# Binder edits against a DJ-1/PfpI domain protein

The target is a DJ-1/PfpI domain-containing protein from Bacillota.

Target sequence: MAVYILLADGFEEAEALVPADILIRAGIKVYLTAIGESLVVTGSHGVSVNADIMKDKMDLSELEALVLPGGGKGTAALASSDFVRQSINQCVANGKYIGAICAAPSILGSMGLLTGRRAVCFPSYEKFLDGSIITGNSVEHDDIFITAKAVGASFEFGFELIRVLFGNDEAEKLRKGMYYKSN

Starting minibinder sequence: PKPPPGSGTPAERAARRRARRKRRGELFLEFMRKVAKDDEADKETDEEIGEAAERFADKFIDDDDAD

In silico complex, binder last:
């Protein structure tokens, strides 16, 4: 049982690392997964991380959730990858969760997966979610899809992933233990 | 010749809307392949890239199909 967070050069650092931190605290295995040619992945603001694995080591039979961080160039790399699209299609076929934040929900929208569903993304990408119910919320959950608006929603995104995987009580326990501001 | 905007049965209009959404998705992915190869993309904001993707897609979406 694992969550795979897909990293490409140009990813938004907080959108990957905040959910990773939250998920690890919940005790699920998290794999920072490089989709490029190196385990060293450099974010859009110049912060480099060591991924846990390359994409060829991803085990879809273990996967509970796939997570797509944003970042303009990072999202472009994810959108351009046959591996990423195939992974998304496998999640859909097997009923596994897909989280996407900021620009990344536009990948799901462009594949027609968000039609008729509640969703959110970075405002300039909203036309690529045409046919969905675009809300004003920081995070949305509809069926297998968890979408979040932008980097400022990174914590809400992580807590919603916990809520769908482990339930509301676990999400609230983590939020309080991390001193995240209550709404 | 193309049907007038808003013409046809409800089913025909829905089919045109689905086709337009599909085409826009294809154009988004095409544009993002260009962004992925662009060394200058690191200098662009999420707002700028999203707006550029929309402008790119709009060049190839026929407004007569909009209704």
């Amino acid at each position: 049982m694992a969550v795979y967070i897909l990293l490409a050069d140009g990813f938004e650092e907080a959108e990957a690392l905040v959910p990773a931190d939250i998920l690890i605290r919940a005790g699920i295995k998290v794999y920072l997964t490089a989709i490029g040619e190196s385990l060293v992945v450099t974010g859009s603001h110049g912060v480099s991380v060591n991924a846990d694995i390359m994409k060829d080591k991803m085990d879809l039979s273990e996967l509970e959730a796939l997570v797509l961080p944003g970042g303009g160039k990072g999202t472009a790399a994810l959108a351009s990858s046959d591996f990423v699209r195939q992974s998304i299609n496998q999640c859909v076929a097997n009923g596994k969760y897909i989280g996407a934040i900021c620009a990344a929900p536009s990948i799901l929208g462009s594949m027609g997966l968000l039609t008729g569903r509640r969703a959110v993304c970075f405002p300039s990408y909203e036309k690529f979610l045409d046919g969905s119910i675009i809300t004003g919320n920081s995070v949305e959950h509809d069926d297998i899809f968890i979408t979040a608006k932008a980097v400022g929603a990174s914590f809400e995104f992580g807590f919603e992933l916990i809520r769908v995987l482990f339930g509301n009580d676990e999400a609230e326990k983590l939020r309080k233990g991390m001193y995240y501001k209550s709404n | 010749p193309k049907p007038p905007p808003g013409s046809g049965t409800p089913a025909e209009r829905a089919a045109r809307r689905r086709a337009r959404r599909k085409r826009r998705g294809e154009l988004f992915l095409e544009f993002m392949r260009k962004v992925a190869k662009d060394d200058e993309a690191d200098k662009e904001t999420d707002e700028e890239i999203g707006e550029a993707a929309e402008r790119f897609a709009d060049k190839f979406i026929d407004d007569d199909d909009a209704d």

All structures and binding effects here are computed estimates that only experiments could confirm.

## Trial 1: A53R

The starting design is the first template. Its A53, in helix 3, rests against target F128. With arginine here, computed binding drops sharply. The variant cannot be placed reliably on the target, probably because a long, charged side chain does not fit where a methyl group sat.

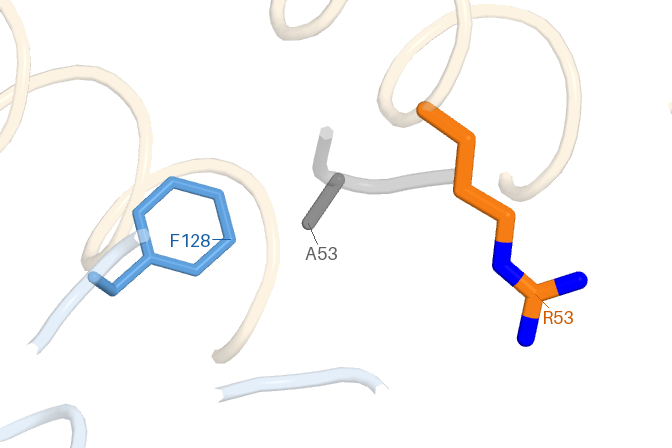
A53R overlaid on the template's pose near target F128, with the old side chain gray, the new one orange and target residues blue. Here and below, any dashes link polar atoms that lie close in one sampled model; the text counts only contacts that most of the models share.

## Trial 2: M32L

Binder M32, in helix 1, touches target A76, A79 and Y125, and its backbone hydrogen-bonds to S80. Leucine is predicted to weaken binding. It keeps only the alanine contacts, suggesting that methionine's reach and flexibility matter as well as its hydrophobicity.

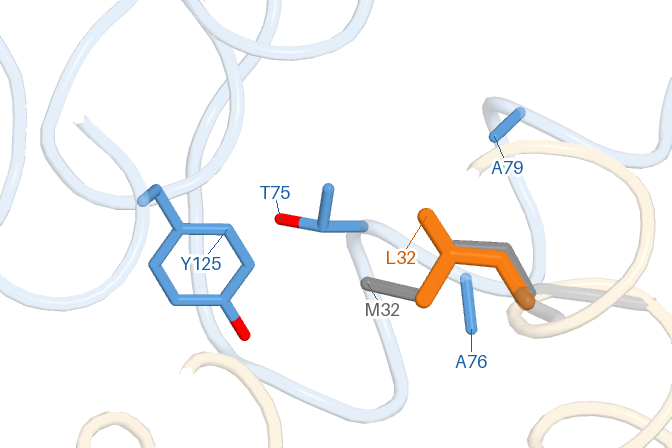
M32L beside target T75, A76, A79 and Y125.

## Trial 3: F28R

In helix 1, binder F28 lies against target S106, S110, Y125 and F128. The arginine variant badly underperforms in silico. No dependable bound arrangement emerges; a charge is probably a poor substitute for a ring beside these aromatic residues.

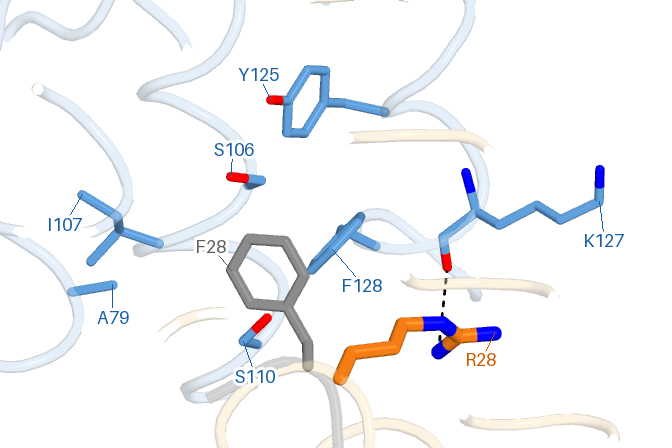
F28R among target residues including S106, S110, Y125 and F128.

## Trial 4: E54N

Binder E54, in helix 3, contacts target F128 and forms a salt bridge with K127. Asparagine is predicted to strengthen binding, and this variant becomes the template. N54 gives up the salt bridge but stays against F128 and hydrogen-bonds to the target backbone at S124, while the backbone of binder G50 gains a bond to target Y125. The shorter side chain may let the helix seat better.

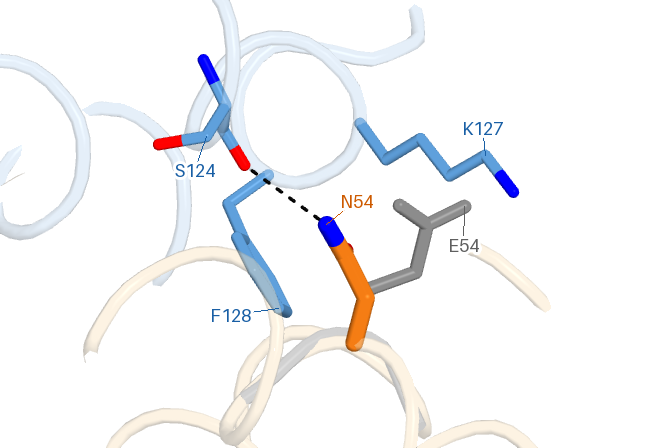
E54N with target S124, K127 and F128.

## Trial 5: N54Y

Tyrosine replaces the asparagine that contacts target S124 and F128. The modelled interface deteriorates severely. Y54 touches target K127 and F128 but loses the S124 bond, and the backbones of binder M32 and R33 lose their bonds to target S80. The bulky ring may shift the whole binder.

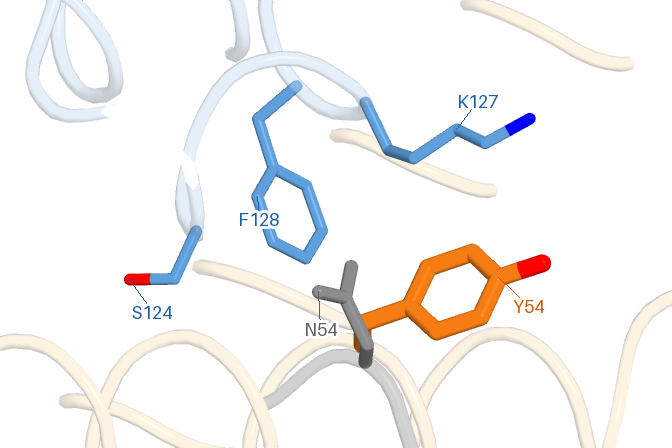
N54Y with target S124, K127 and F128.

## Trial 6: F28D

Aspartate replaces the binder ring lying against target S106, S110, Y125 and F128. Computed binding goes down steeply. D28 hydrogen-bonds to S110 and still touches F128, but this apparently cannot repay the lost packing and the cost of partly burying a charge.

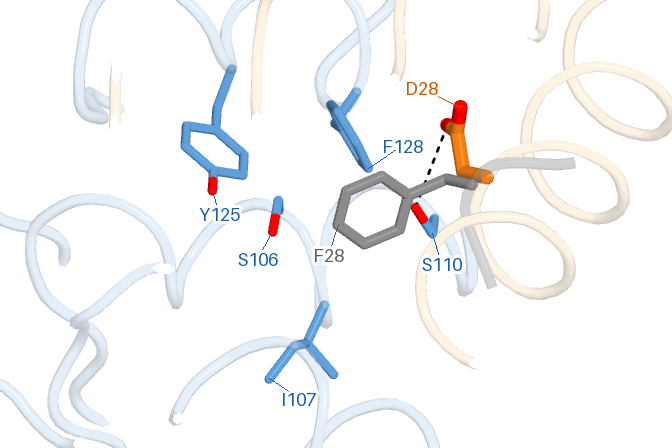
F28D near target S106, I107, S110, Y125 and F128.

## Trial 7: K34G

Binder K34, in helix 1, has no lasting contact with the target. Glycine leaves computed binding essentially unchanged, so the template keeps lysine. G34 makes no lasting contact either, which suggests that this side chain contributes little to recognition.

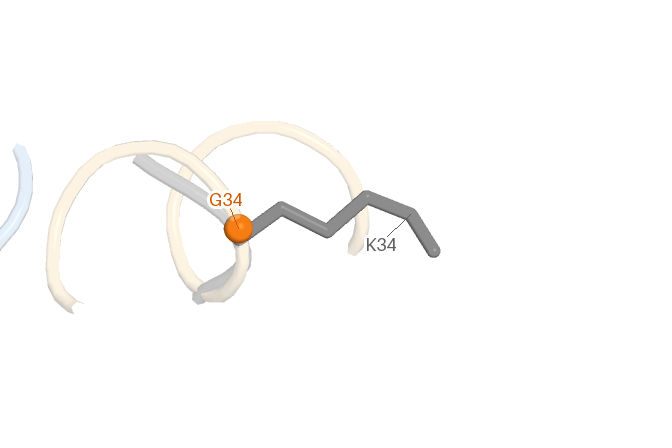
K34G, with no target residue near enough to draw.

## Trial 8: G25A

Binder G25, in helix 1, only grazes target S110. Alanine performs about equally in silico and is not kept. Its methyl group meets S110, but binder L29 loses its own contact there, so gains and losses may cancel.

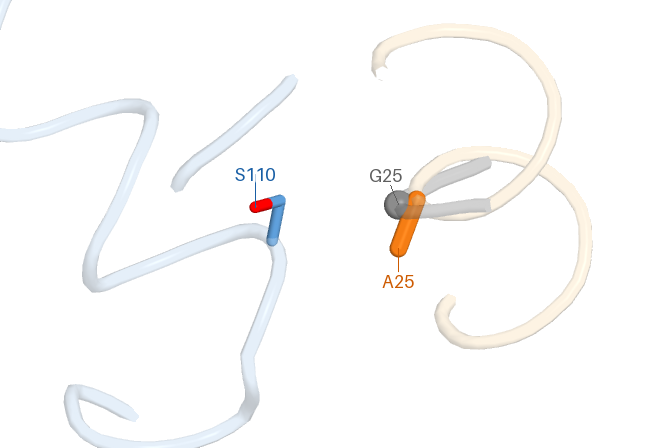
G25A beside target S110.

## Trial 9: F28Y

This edit adds a hydroxyl to the binder ring contacting target S106, S110, Y125 and F128. Predicted binding holds steady, and F28 stays. Y28 trades the Y125 contact for target A79 and I107, and hydrogen-bonds to S106 and the I107 backbone. Retaining the ring seems to be what counts, since the added bonds bring no clear gain.

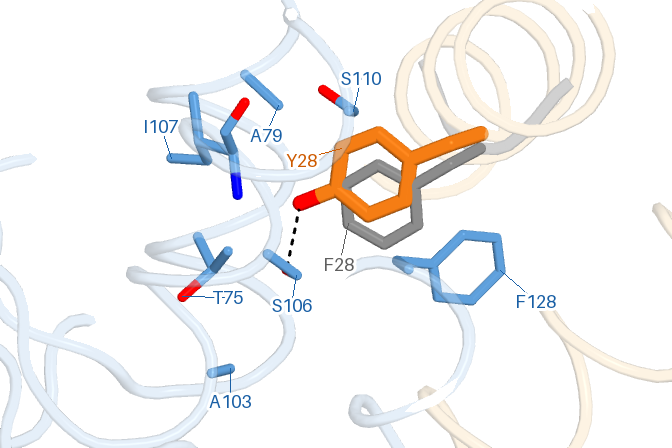
F28Y among target residues including A79, S106, I107, S110 and F128.

## Trial 10: F28S

Serine now takes the place of the same ring, beside target S106, S110, Y125 and F128. The variant is predicted to bind far more weakly. S28 touches only F128 and probably leaves much of the site empty. Serine is neutral, so charge alone cannot explain this position's sensitivity.

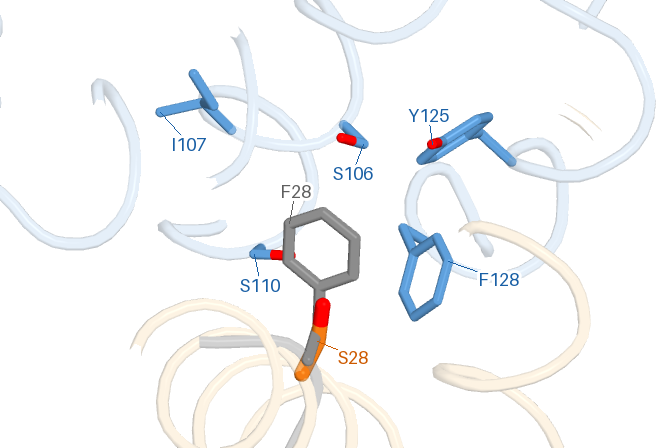
F28S near target S106, I107, S110, Y125 and F128.

## Trial 11: A41V/E47L

Binder A41, in helix 2, brushes target K73, while E47, in helix 3, rests on target F122. Together the edits make little difference to computed binding, and neither is kept. V41 meets K73 more fully, and L47 moves from F122 to target P123, its backbone bonding to S124. The separate effects of the edits are unknown.

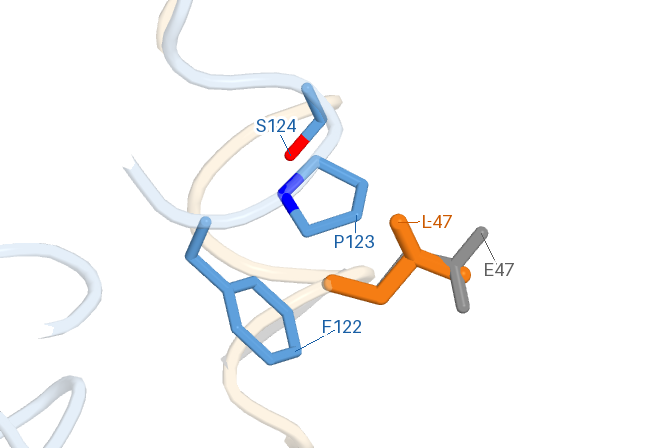
E47L with target F122, P123 and S124.

## Trial 12: G50A

In helix 3, binder G50 hydrogen-bonds through its backbone to target Y125. With alanine, the modelled interface is about as good, so the template stands. A50 fits against target S124 and Y125, but the backbone bonds from binder positions 46 and 50 to Y125 disappear, perhaps offsetting the added packing.

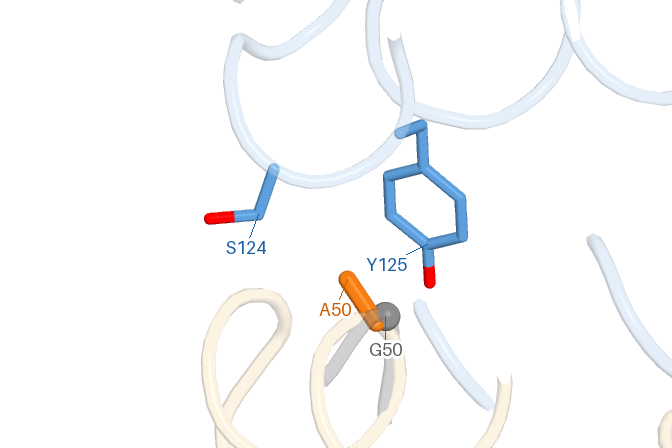
G50A beside target S124 and Y125.

## Trial 13: D39P

Binder D39, in helix 2, makes no persistent target contact. Computed binding goes up with proline, which joins the template. The contacts do not explain why: P39 also lacks a partner, and binder M32 and R33 lose their backbone bonds to target S80. Proline restricts backbone motion and might help hold this segment in a useful shape.

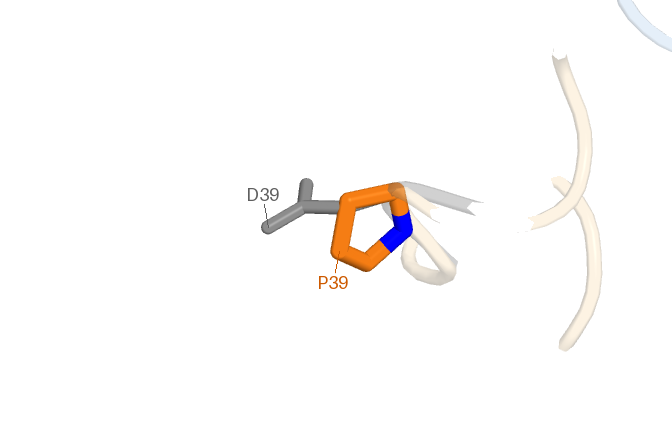
D39P, with no target residue close enough to show.

## Trial 14: E47D

This edit shortens the binder's acidic side chain on target F122. Predicted binding scarcely moves, and E47 remains. D47 keeps that contact and adds a hydrogen bond to target S124, which may merely replace a bond to water.

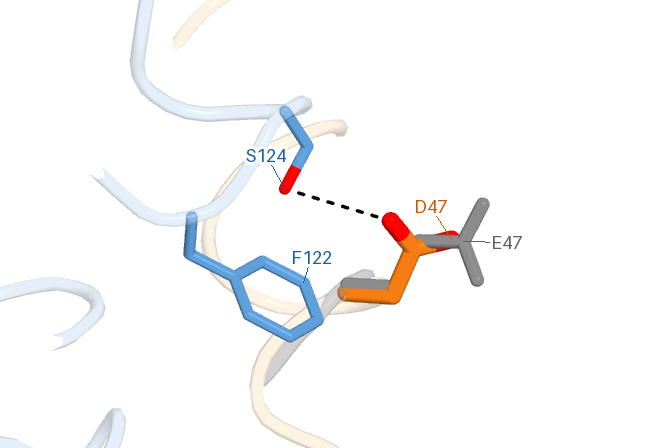
E47D with target F122 and S124.

## Trial 15: R33E

Binder R33, in helix 1, leans on target S80. Reversing its charge is neutral in silico, so arginine stays. E33 touches S80 too, suggesting that charge matters little here despite the nearby target R85.

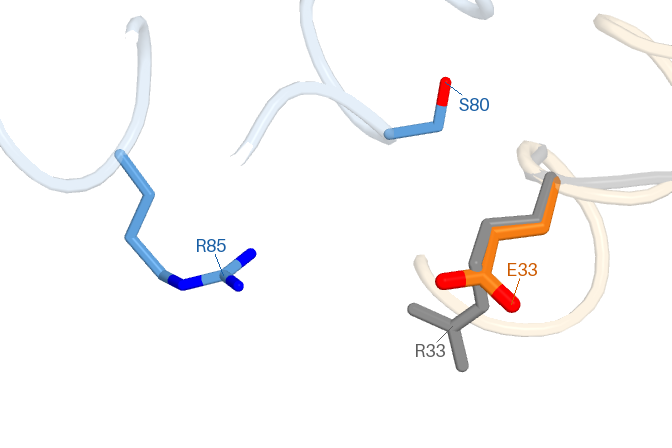
R33E near target S80 and R85.

## Trial 16: R18A/L29F

Both edits lie in helix 1, where binder R18 has no regular partner and L29 touches target S110. The modelled interface improves, and the pair enters the template. A18 remains out of contact, whereas F29 spreads across target A79, R85, I107, S110 and M111. Binder F28 exchanges target Y125 for I107, and the backbone bonds to target S80 return. The larger ring plausibly fills a partly hydrophobic patch, but neither edit is tested alone, so the credit belongs to the pair.

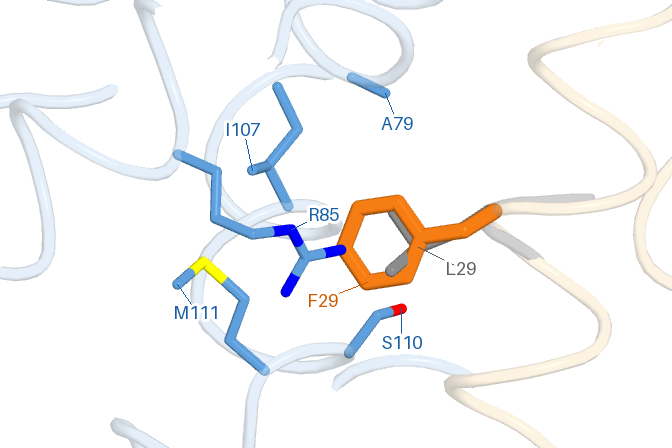
L29F among target A79, R85, I107, S110 and M111.

## Trial 17: E51T/N54T

In helix 3, binder E51 skims target S124, while N54 bonds to that residue's backbone and touches target K127 and F128. The double threonine variant is predicted to bind about as tightly and is not adopted. T51 stays marginal, and T54 loses F128 but preserves the K127 contact and the S124 bond. This fits a preference for a short, polar side chain at position 54.

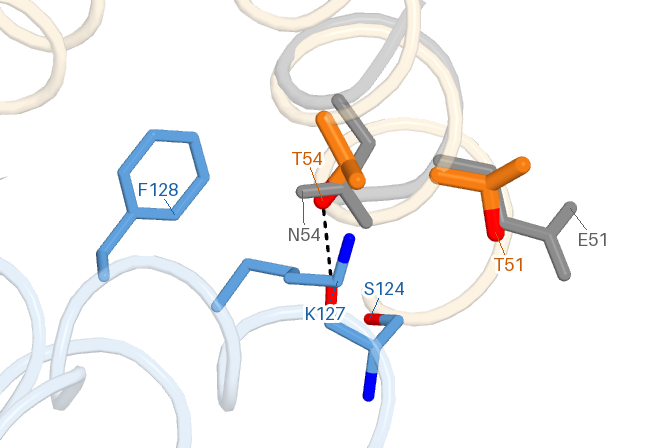
E51T/N54T with target S124, K127 and F128.

## What this target wants from a binder

The best design carries R18A/L29F/D39P/E54N and is predicted to bind much more tightly than the start, with a confidently modelled interface.

Final sequence: PKPPPGSGTPAERAARRAARRKRRGELFFEFMRKVAKDPEADKETDEEIGEAANRFADKFIDDDDAD

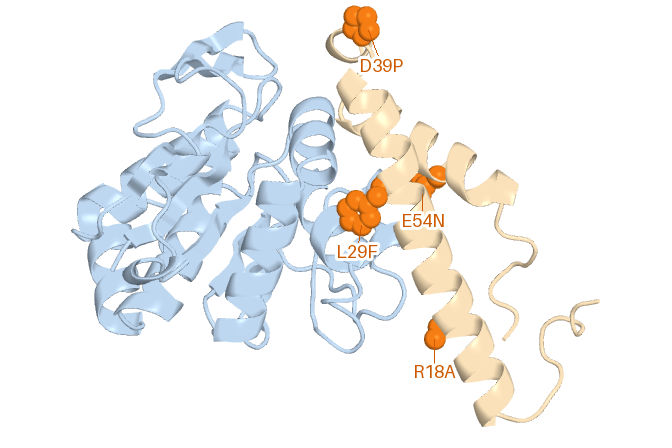
The final complex, with the target pale blue, the binder pale orange and side chains that differ from the start as orange spheres.

On binder helix 1, the predictions favor phenylalanine or tyrosine at position 28, against target S106, I107, S110 and F128, and methionine over leucine at 32, against target A76 and A79. They also favor phenylalanine at 29, at least when paired with alanine at 18.

On helix 3, they favor a short hydrogen-bonding residue at 54 that reaches the backbone of target S124, and alanine over arginine at 53. In helix 2, proline at 39 is favored despite having no direct partner. Salt bridges from binder D42 and D58 to target K73 and K127, respectively, appear in the final model but are untested.

The changes to avoid, by these predictions, are a charged or small polar residue at 28 and a bulky one at 53 or 54. The edits tried at 25, 33, 34, 41, 47, 50 and 51, some only in pairs, leave computed binding about level, so an extra contact does not by itself make a better design.